Edits to a minibinder against TonB

The target was the energy transducer TonB from Acetobacteraceae.

Target sequence: LRGAAARDGAAESSPGSGSRPGDAASPVLVTNPGFRTRPQPAEYPARALEMGQTGSVTLRALVAPDGETRTTRVHRSSGSSLLDQAALAAVQRWQFRAASVGGRPVHAWVEVQVHFRLQ

Starting binder: SEEEKIMEEIIEEILELVKQGKSEKYVKQQAWSFVRLWLYGRSKEVADRKYKKFMKKLKKRLAQ

Co-folded model of the target and the binder:
Amino acid sequence: LRGAAARDGAAESSPGSGSRPGDAASPVLVTNPGFRTRPQPAEYPARALEMGQTGSVTLRALVAPDGETRTTRVHRSSGSSLLDQAALAAVQRWQFRAASVGGRPVHAWVEVQVHFRLQ
Amino acid sequence: SEEEKIMEEIIEEILELVKQGKSEKYVKQQAWSFVRLWLYGRSKEVADRKYKKFMKKLKKRLAQ
Repeated sequence: LRGAAARDGAAESSPGSGSRPGDAASPVLVTNPGFRTRPQPAEYPARALEMGQTGSVTLRALVAPDGETRTTRVHRSSGSSLLDQAALAAVQRWQFRAASVGGRPVHAWVEVQVHFRLQ
Repeated sequence: SEEEKIMEEIIEEILELVKQGKSEKYVKQQAWSFVRLWLYGRSKEVADRKYKKFMKKLKKRLAQ
């Protein structure tokens, strides 16, 4: 019903007021996002390319209901700080479509993978 | 179509990398990355078909 004391007759949204999935305090998770513009891939860092480093970086971007990215973080490292930083820089520039629940734009953690492969 | 326009835009960006003197290996990796992002979330069947079409066009343009 409500927070610690909300076991009774209170509406689900009352004690935490606005703590529904997709509200700012409870972003939903999205693993198949849309894009507002065509995203540009990460640049392969020159030093990583020289060292033959490859891998995948999983990132999460907090996307507001207006589609603006509020923050981006590495969720799962590739094992290379060079690749991780290149992926982070790229995803910070991507423009995602806002997620919706029942037609209402919501806050979402958008999860994407960036792959670095040779050939 | 809009898809064809996007494909041509990506091809032009890849050709620019070639003009900048990037290696063939780098160019292929970037081409794969561009197409992967373009087709993000598509079914595997659709993505594979479009990727093959894209690479055929890119290879043809690279040979020129």

Every structure and every change in binding described here was computed, and none was measured.

1. Tyr26His + Phe34Ile + Arg36Thr + Leu37Met, all in the binder's second helix, was predicted to bind more weakly than the starting design. Phe34 had packed against target Gln40 and Pro41, and Leu37 against target Pro39, Pro41 and Trp94, whereas Tyr26 and Arg36 only grazed the surface. The variant could not be placed reliably. Reshaping the two packing residues was a plausible cause, though neither edit was isolated.

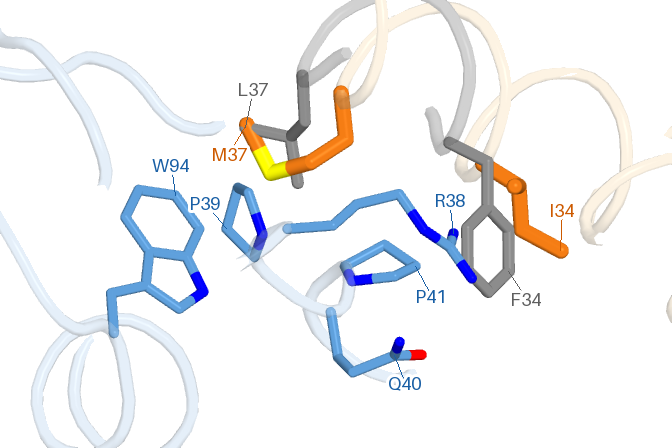
Leu37Met and Phe34Ile near target Pro39, Gln40, Pro41 and Trp94, with old side chains gray, new ones orange and target residues blue. Each close-up shows one of several predicted models, with close polar atoms joined by dashes; the description keeps to bonds found in a majority of the models.

2. With Gln30Arg + Arg36Tyr, the modelled interface improved, and this variant became the current lead. Gln30 had hardly reached the target, but the longer arginine hydrogen-bonded to the backbone of target Pro41 and Ala42, as suits a donor facing an exposed loop. Tyr36 made no lasting contact, while binder Tyr26 now packed on target Glu43. The contacts pointed to Arg30, although the two edits arrived together.

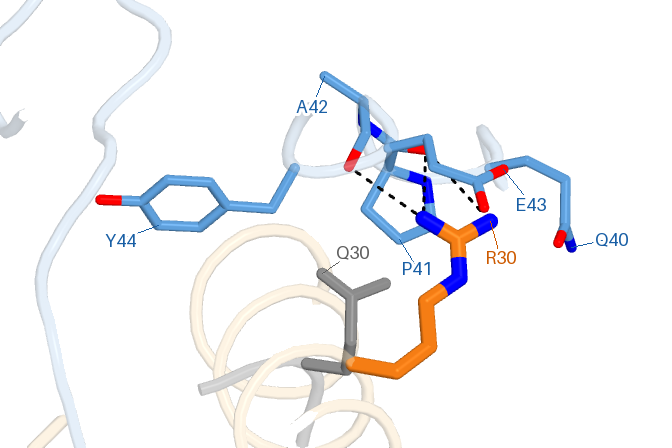
Gln30Arg beside target Pro41, Ala42 and Glu43.

3. Glu9Asp + Tyr40Phe was predicted to bind far more weakly than the current lead. Glu9, in the first helix, had formed a salt bridge with target Arg38. Tyr40, in a binder loop, had packed on target Val112 and hydrogen-bonded to the backbone of Gln113. No dependable pose emerged, so either the shorter acid or the missing hydroxyl could have been responsible.

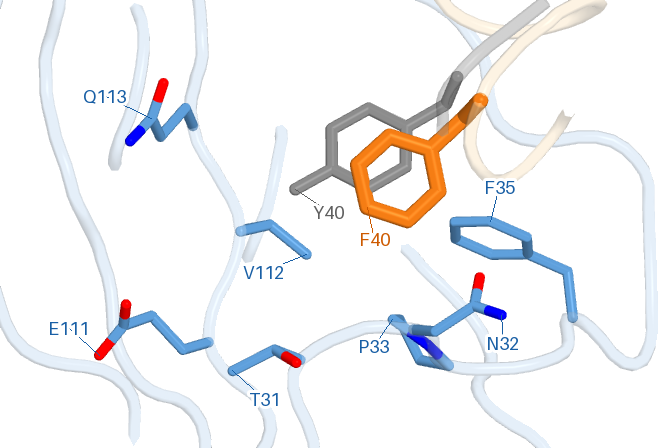
Tyr40Phe near target Phe35, Val112 and Gln113.

4. The modelled interface deteriorated sharply with Lys28Glu + Arg30Ser + Leu37Arg + Tyr40Lys. The binder adopted a different pose, in which neither Glu28 nor Ser30 held a contact, Arg37 merely brushed target Asn32, and Lys40 skimmed the target strand from Gln113 to His115. Putting a charge where Leu37 had met prolines and a tryptophan was probably costly, as was giving up Arg30's backbone bonds.

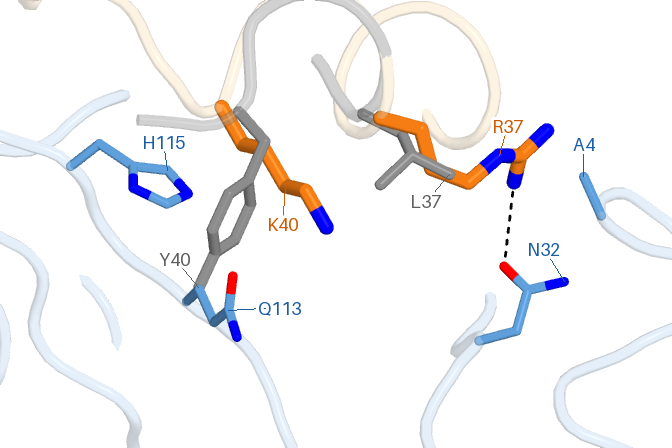
Leu37Arg and Tyr40Lys with target Asn32, Gln113 and His115, the old binder superimposed on the new pose.

5. Phe34Val alone was predicted to weaken binding. The valine still packed on target Pro41 but no longer on Gln40, and binder Leu37 also lost touch with Gln40. Other contacts shifted in both directions. A small branched side chain apparently could not cover this loop as the aromatic ring had.

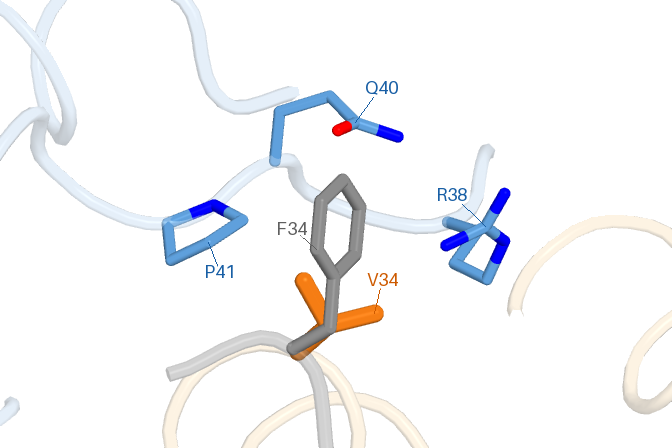
Phe34Val against target Gln40 and Pro41.

6. Ser33Asn, another single edit in the second helix, was predicted to bind much more weakly. Ser33 had packed directly on target Pro41, and with asparagine there the complex had no convincing arrangement. The likeliest reading was that the helix lay too close to the proline to admit a larger polar group.

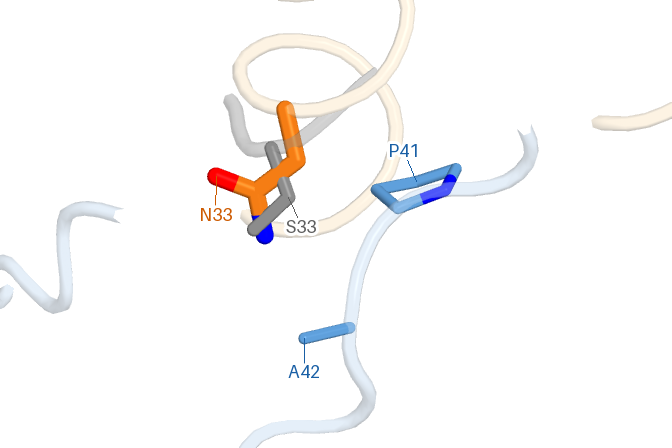
Ser33Asn next to target Pro41 and Ala42.

7. Phe34Tyr was predicted to bind more tightly and became the current lead. The ring stayed on target Pro41, and the residue now hydrogen-bonded to Gln40, presumably through its added hydroxyl. Farther along the helix, binder Lys25 gained contacts with target Leu118 and the backbone of Leu49, while the salt bridge from binder Glu13 to target Arg38 was among the losses. Taken with the valine result, this suggested that the site favored an aromatic ring with a polar tip.

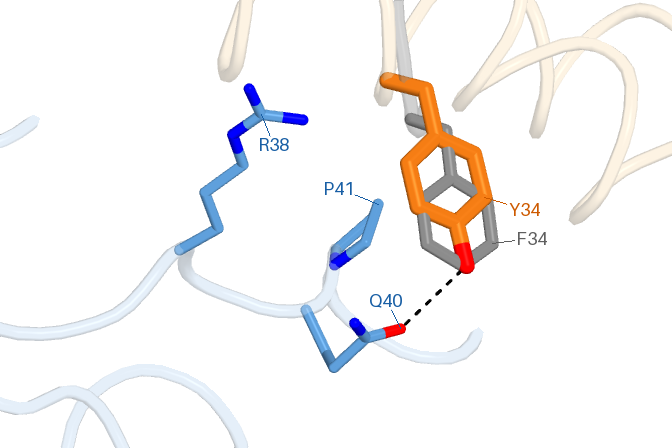
Phe34Tyr against target Gln40 and Pro41.

8. Glu13Phe + Leu37Glu made the modelled interface deteriorate severely, leaving no trustworthy pose. Glu13 had been marginal by then, just reaching target Gln40, but Leu37 had sat against target Pro39, Pro41 and Trp94. A carboxylate is expensive to bury on such a nonpolar patch, which made Leu37Glu the stronger suspect.

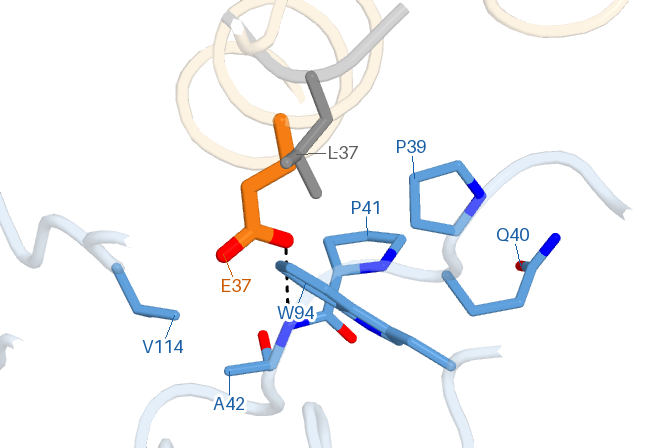
Leu37Glu near target Pro39, Pro41 and Trp94.

9. Much weaker binding was predicted for Gln29Glu + Tyr34Met + Tyr36Lys + Arg42Leu. In the current lead, Gln29 packed on target Tyr44, Tyr34 held Gln40 and Pro41, and Tyr36 had come to pack on and hydrogen-bond to His115. Binder loop residue Arg42 bonded to target Asn32 and the Pro33 backbone and lay against Phe35. The variant could not be docked with confidence, and with so much changed, no single edit could be blamed.

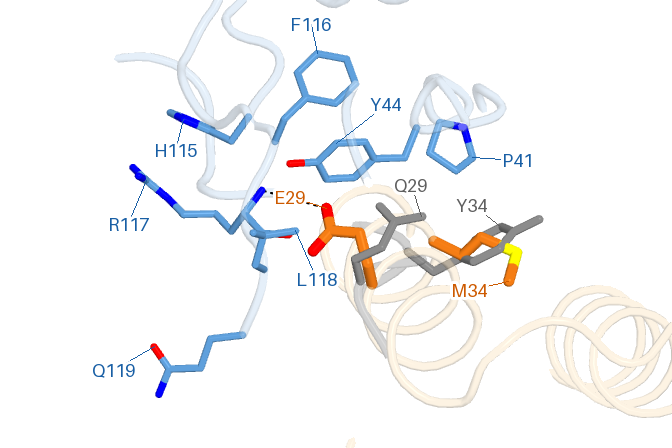
Gln29Glu and Tyr34Met near target Pro41, Tyr44 and Arg117.

10. Tyr36Phe was predicted to bind far more weakly. Phenylalanine kept the packing on target His115 but could not make the hydrogen bond. Elsewhere, binder Trp38 lost its hold on target Arg38 and the Pro39 backbone, and binder Arg42 its bond to Asn32, despite some gains at target Arg38 and Gln40. The hydroxyl therefore seemed to help seat the binder as a whole.

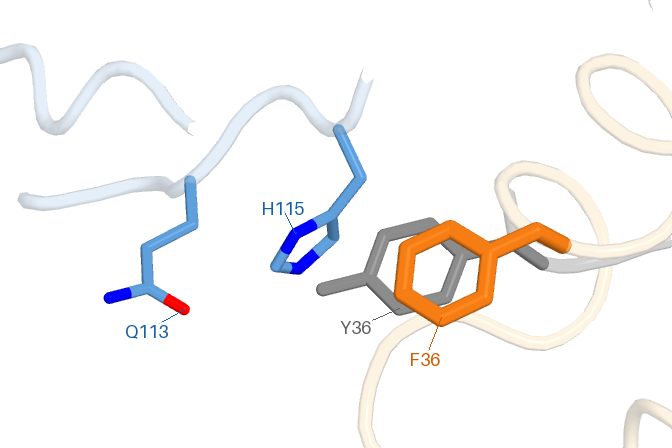
Tyr36Phe beside target Gln113 and His115.

11. On making Glu9Trp + Lys44Asn, the modelled interface deteriorated greatly. Trp9 packed on target Arg38 in place of the salt bridge, and Asn44, in the third helix, lost the contact that the longer lysine had made with target His115. The pose shifted, and binder Lys25 and Tyr26 came away from target Leu49. Both edits removed an interaction, so both may have contributed.

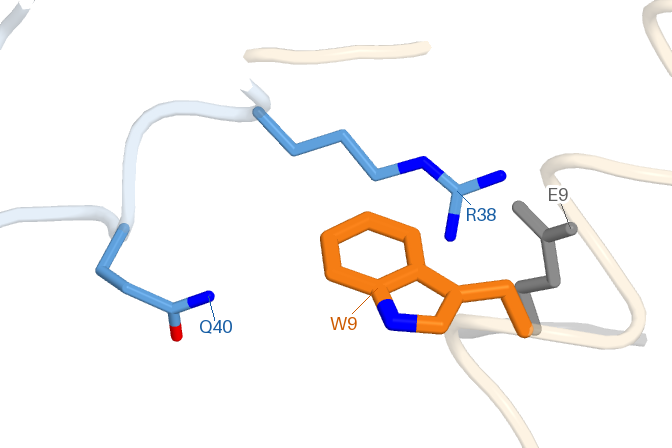
Glu9Trp near target Arg38 and Gln40.

12. Glu2Asp + Glu9Asp + Glu13Leu + Gln29Glu was predicted to bind far more weakly, and its placement was uncertain. Glu2 and Glu13 had contributed little or no contact, whereas Glu9 had paired with target Arg38 and Gln29 had packed on target Tyr44. Glu9Asp and Gln29Glu had each appeared in an earlier poor variant, which cast suspicion on both without separating them.

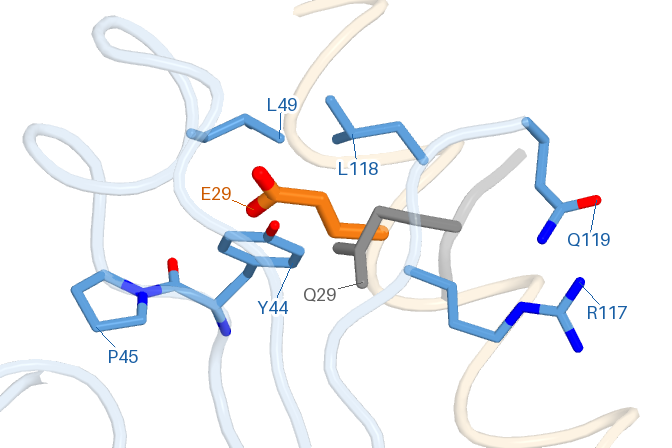
Gln29Glu near target Tyr44 and Arg117, the variant superimposed on the earlier design's pose.

13. A large drop in predicted binding followed Trp32Tyr + Ser33Asn + Trp38Tyr + Lys44Glu, with no credible pose. Trp32 had covered target His115, Arg117 and Gln119, and Lys44 had touched His115. Binder Trp38 had packed on target Arg38 and bonded to the Pro39 backbone. Ser33Asn, facing target Pro41, had been very damaging alone, so this variant said little about the other edits.

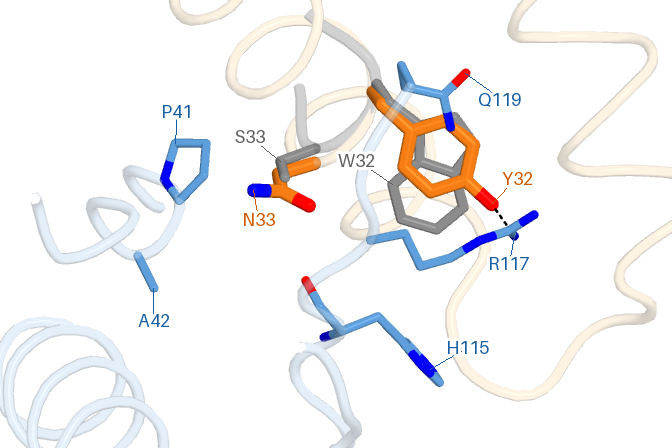
Trp32Tyr and Ser33Asn near target Pro41, His115 and Arg117.

14. Val18Ile + Gln29Asn + Val35Ile + Val46Ile improved the modelled interface and became the current lead. Asn29 kept the packing on target Tyr44 and added a hydrogen bond to the backbone of Arg117, although the binder's contacts with target Leu49 lapsed. The isoleucines, one in each helix, made no steady contact with the target, any more than the valines had. The shorter amide was the visible explanation, but better packing within the binder could also have helped.

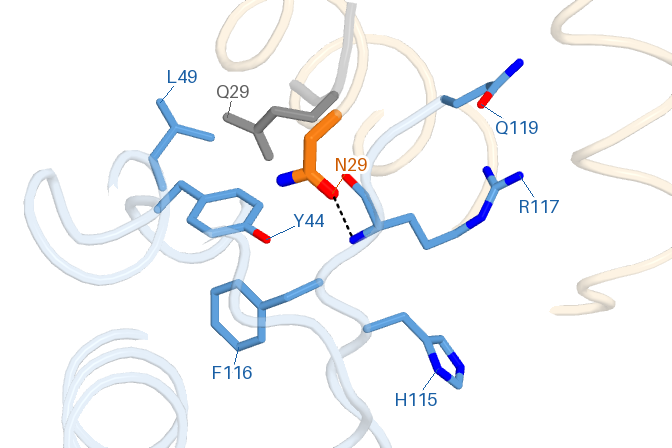
Gln29Asn between target Tyr44 and Arg117.

15. Glu9Trp, this time alone, was predicted to bind more weakly than the current lead. The indole packed on target Arg38, but evidently did not make up for the lost salt bridge. The penalty was smaller than in variant 11, hinting that Lys44Asn had added to that loss, though the two were built on different leads.

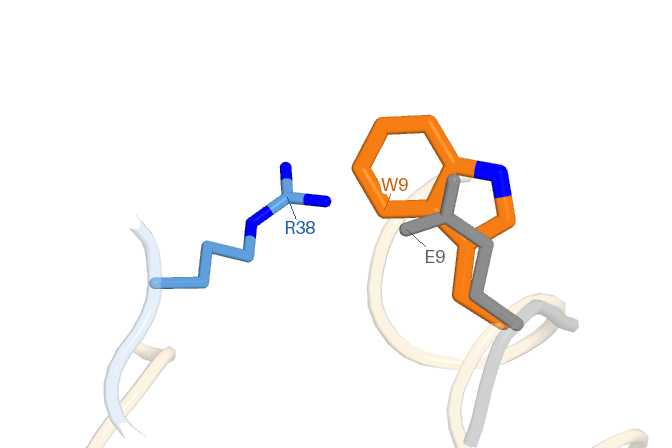
Glu9Trp against target Arg38.

16. The modelled interface deteriorated with Arg30Phe. Arginine had bonded to the backbone of target Pro41 and Ala42, packed on Pro41 and by now formed a salt bridge with Glu43. Phenylalanine retained only the packing, and binder Trp38 also lost its bond to the target Pro39 backbone. The value of this position thus appeared to lie in polar interactions more than bulk.

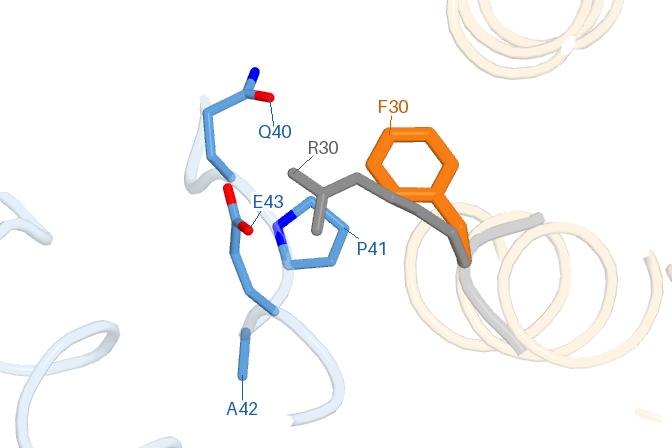
Arg30Phe beside target Pro41, Ala42 and Glu43.

17. Lys22Met left predicted binding essentially unchanged, and the current lead was kept. Lys22, in the loop between the first two helices, had only brushed target Glu43, and methionine made no stable contact. So peripheral a charge seemed to matter little.

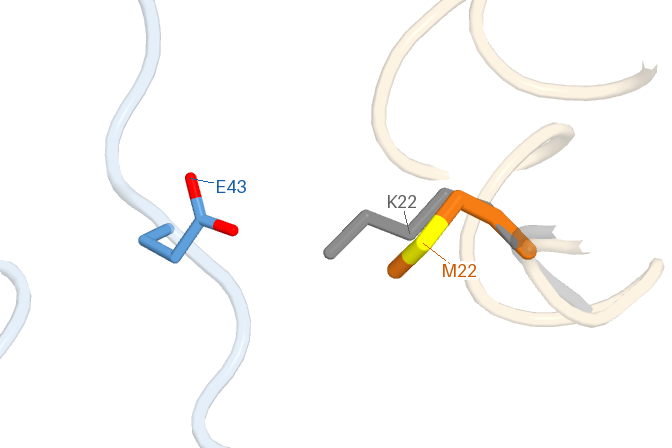
Lys22Met near target Glu43.

The best design overall was variant 14, which carried Val18Ile + Gln29Asn + Gln30Arg + Phe34Tyr + Val35Ile + Arg36Tyr + Val46Ile. It was predicted to bind far more tightly than the starting design, with a confidently modelled interface.

Final binder: SEEEKIMEEIIEEILELIKQGKSEKYVKNRAWSYIYLWLYGRSKEIADRKYKKFMKKLKKRLAQ

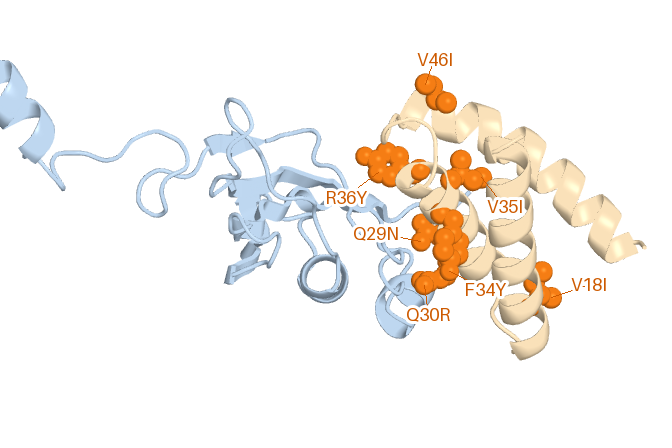
The final complex, with the target pale blue, the binder pale orange and side chains that differ from the start shown as orange spheres.

The predictions favored a binder whose second helix lay along the target's Arg38 to Tyr44 loop and also reached His115 and Arg117. Around target Pro41, they favored a small serine at binder position 33, a tyrosine at 34 to bond to Gln40, and an arginine at 30 for the loop backbone and Glu43. Nonpolar Leu37 suited the patch of target Pro39, Pro41 and Trp94, although it was never edited alone. Target His115 called for a tyrosine at binder position 36, hydroxyl included, and target Arg38 for a glutamate at 9. Asn29 linked target Tyr44 to the Arg117 backbone. Binder Trp32, Trp38, Arg42 and Lys44 supplied further contacts, and binder Asp48 paired with target Arg117, but their individual worth was untested.

The clearest things to avoid, on these predictions, were enlarging binder position 33 to asparagine, shrinking the ring at 34, removing the hydroxyl at 36, and trading the charges at 9 or 30 for aromatic bulk. Charge at 37, aspartate at 9 and glutamate at 29 also looked unfavorable, though only in combination with other edits.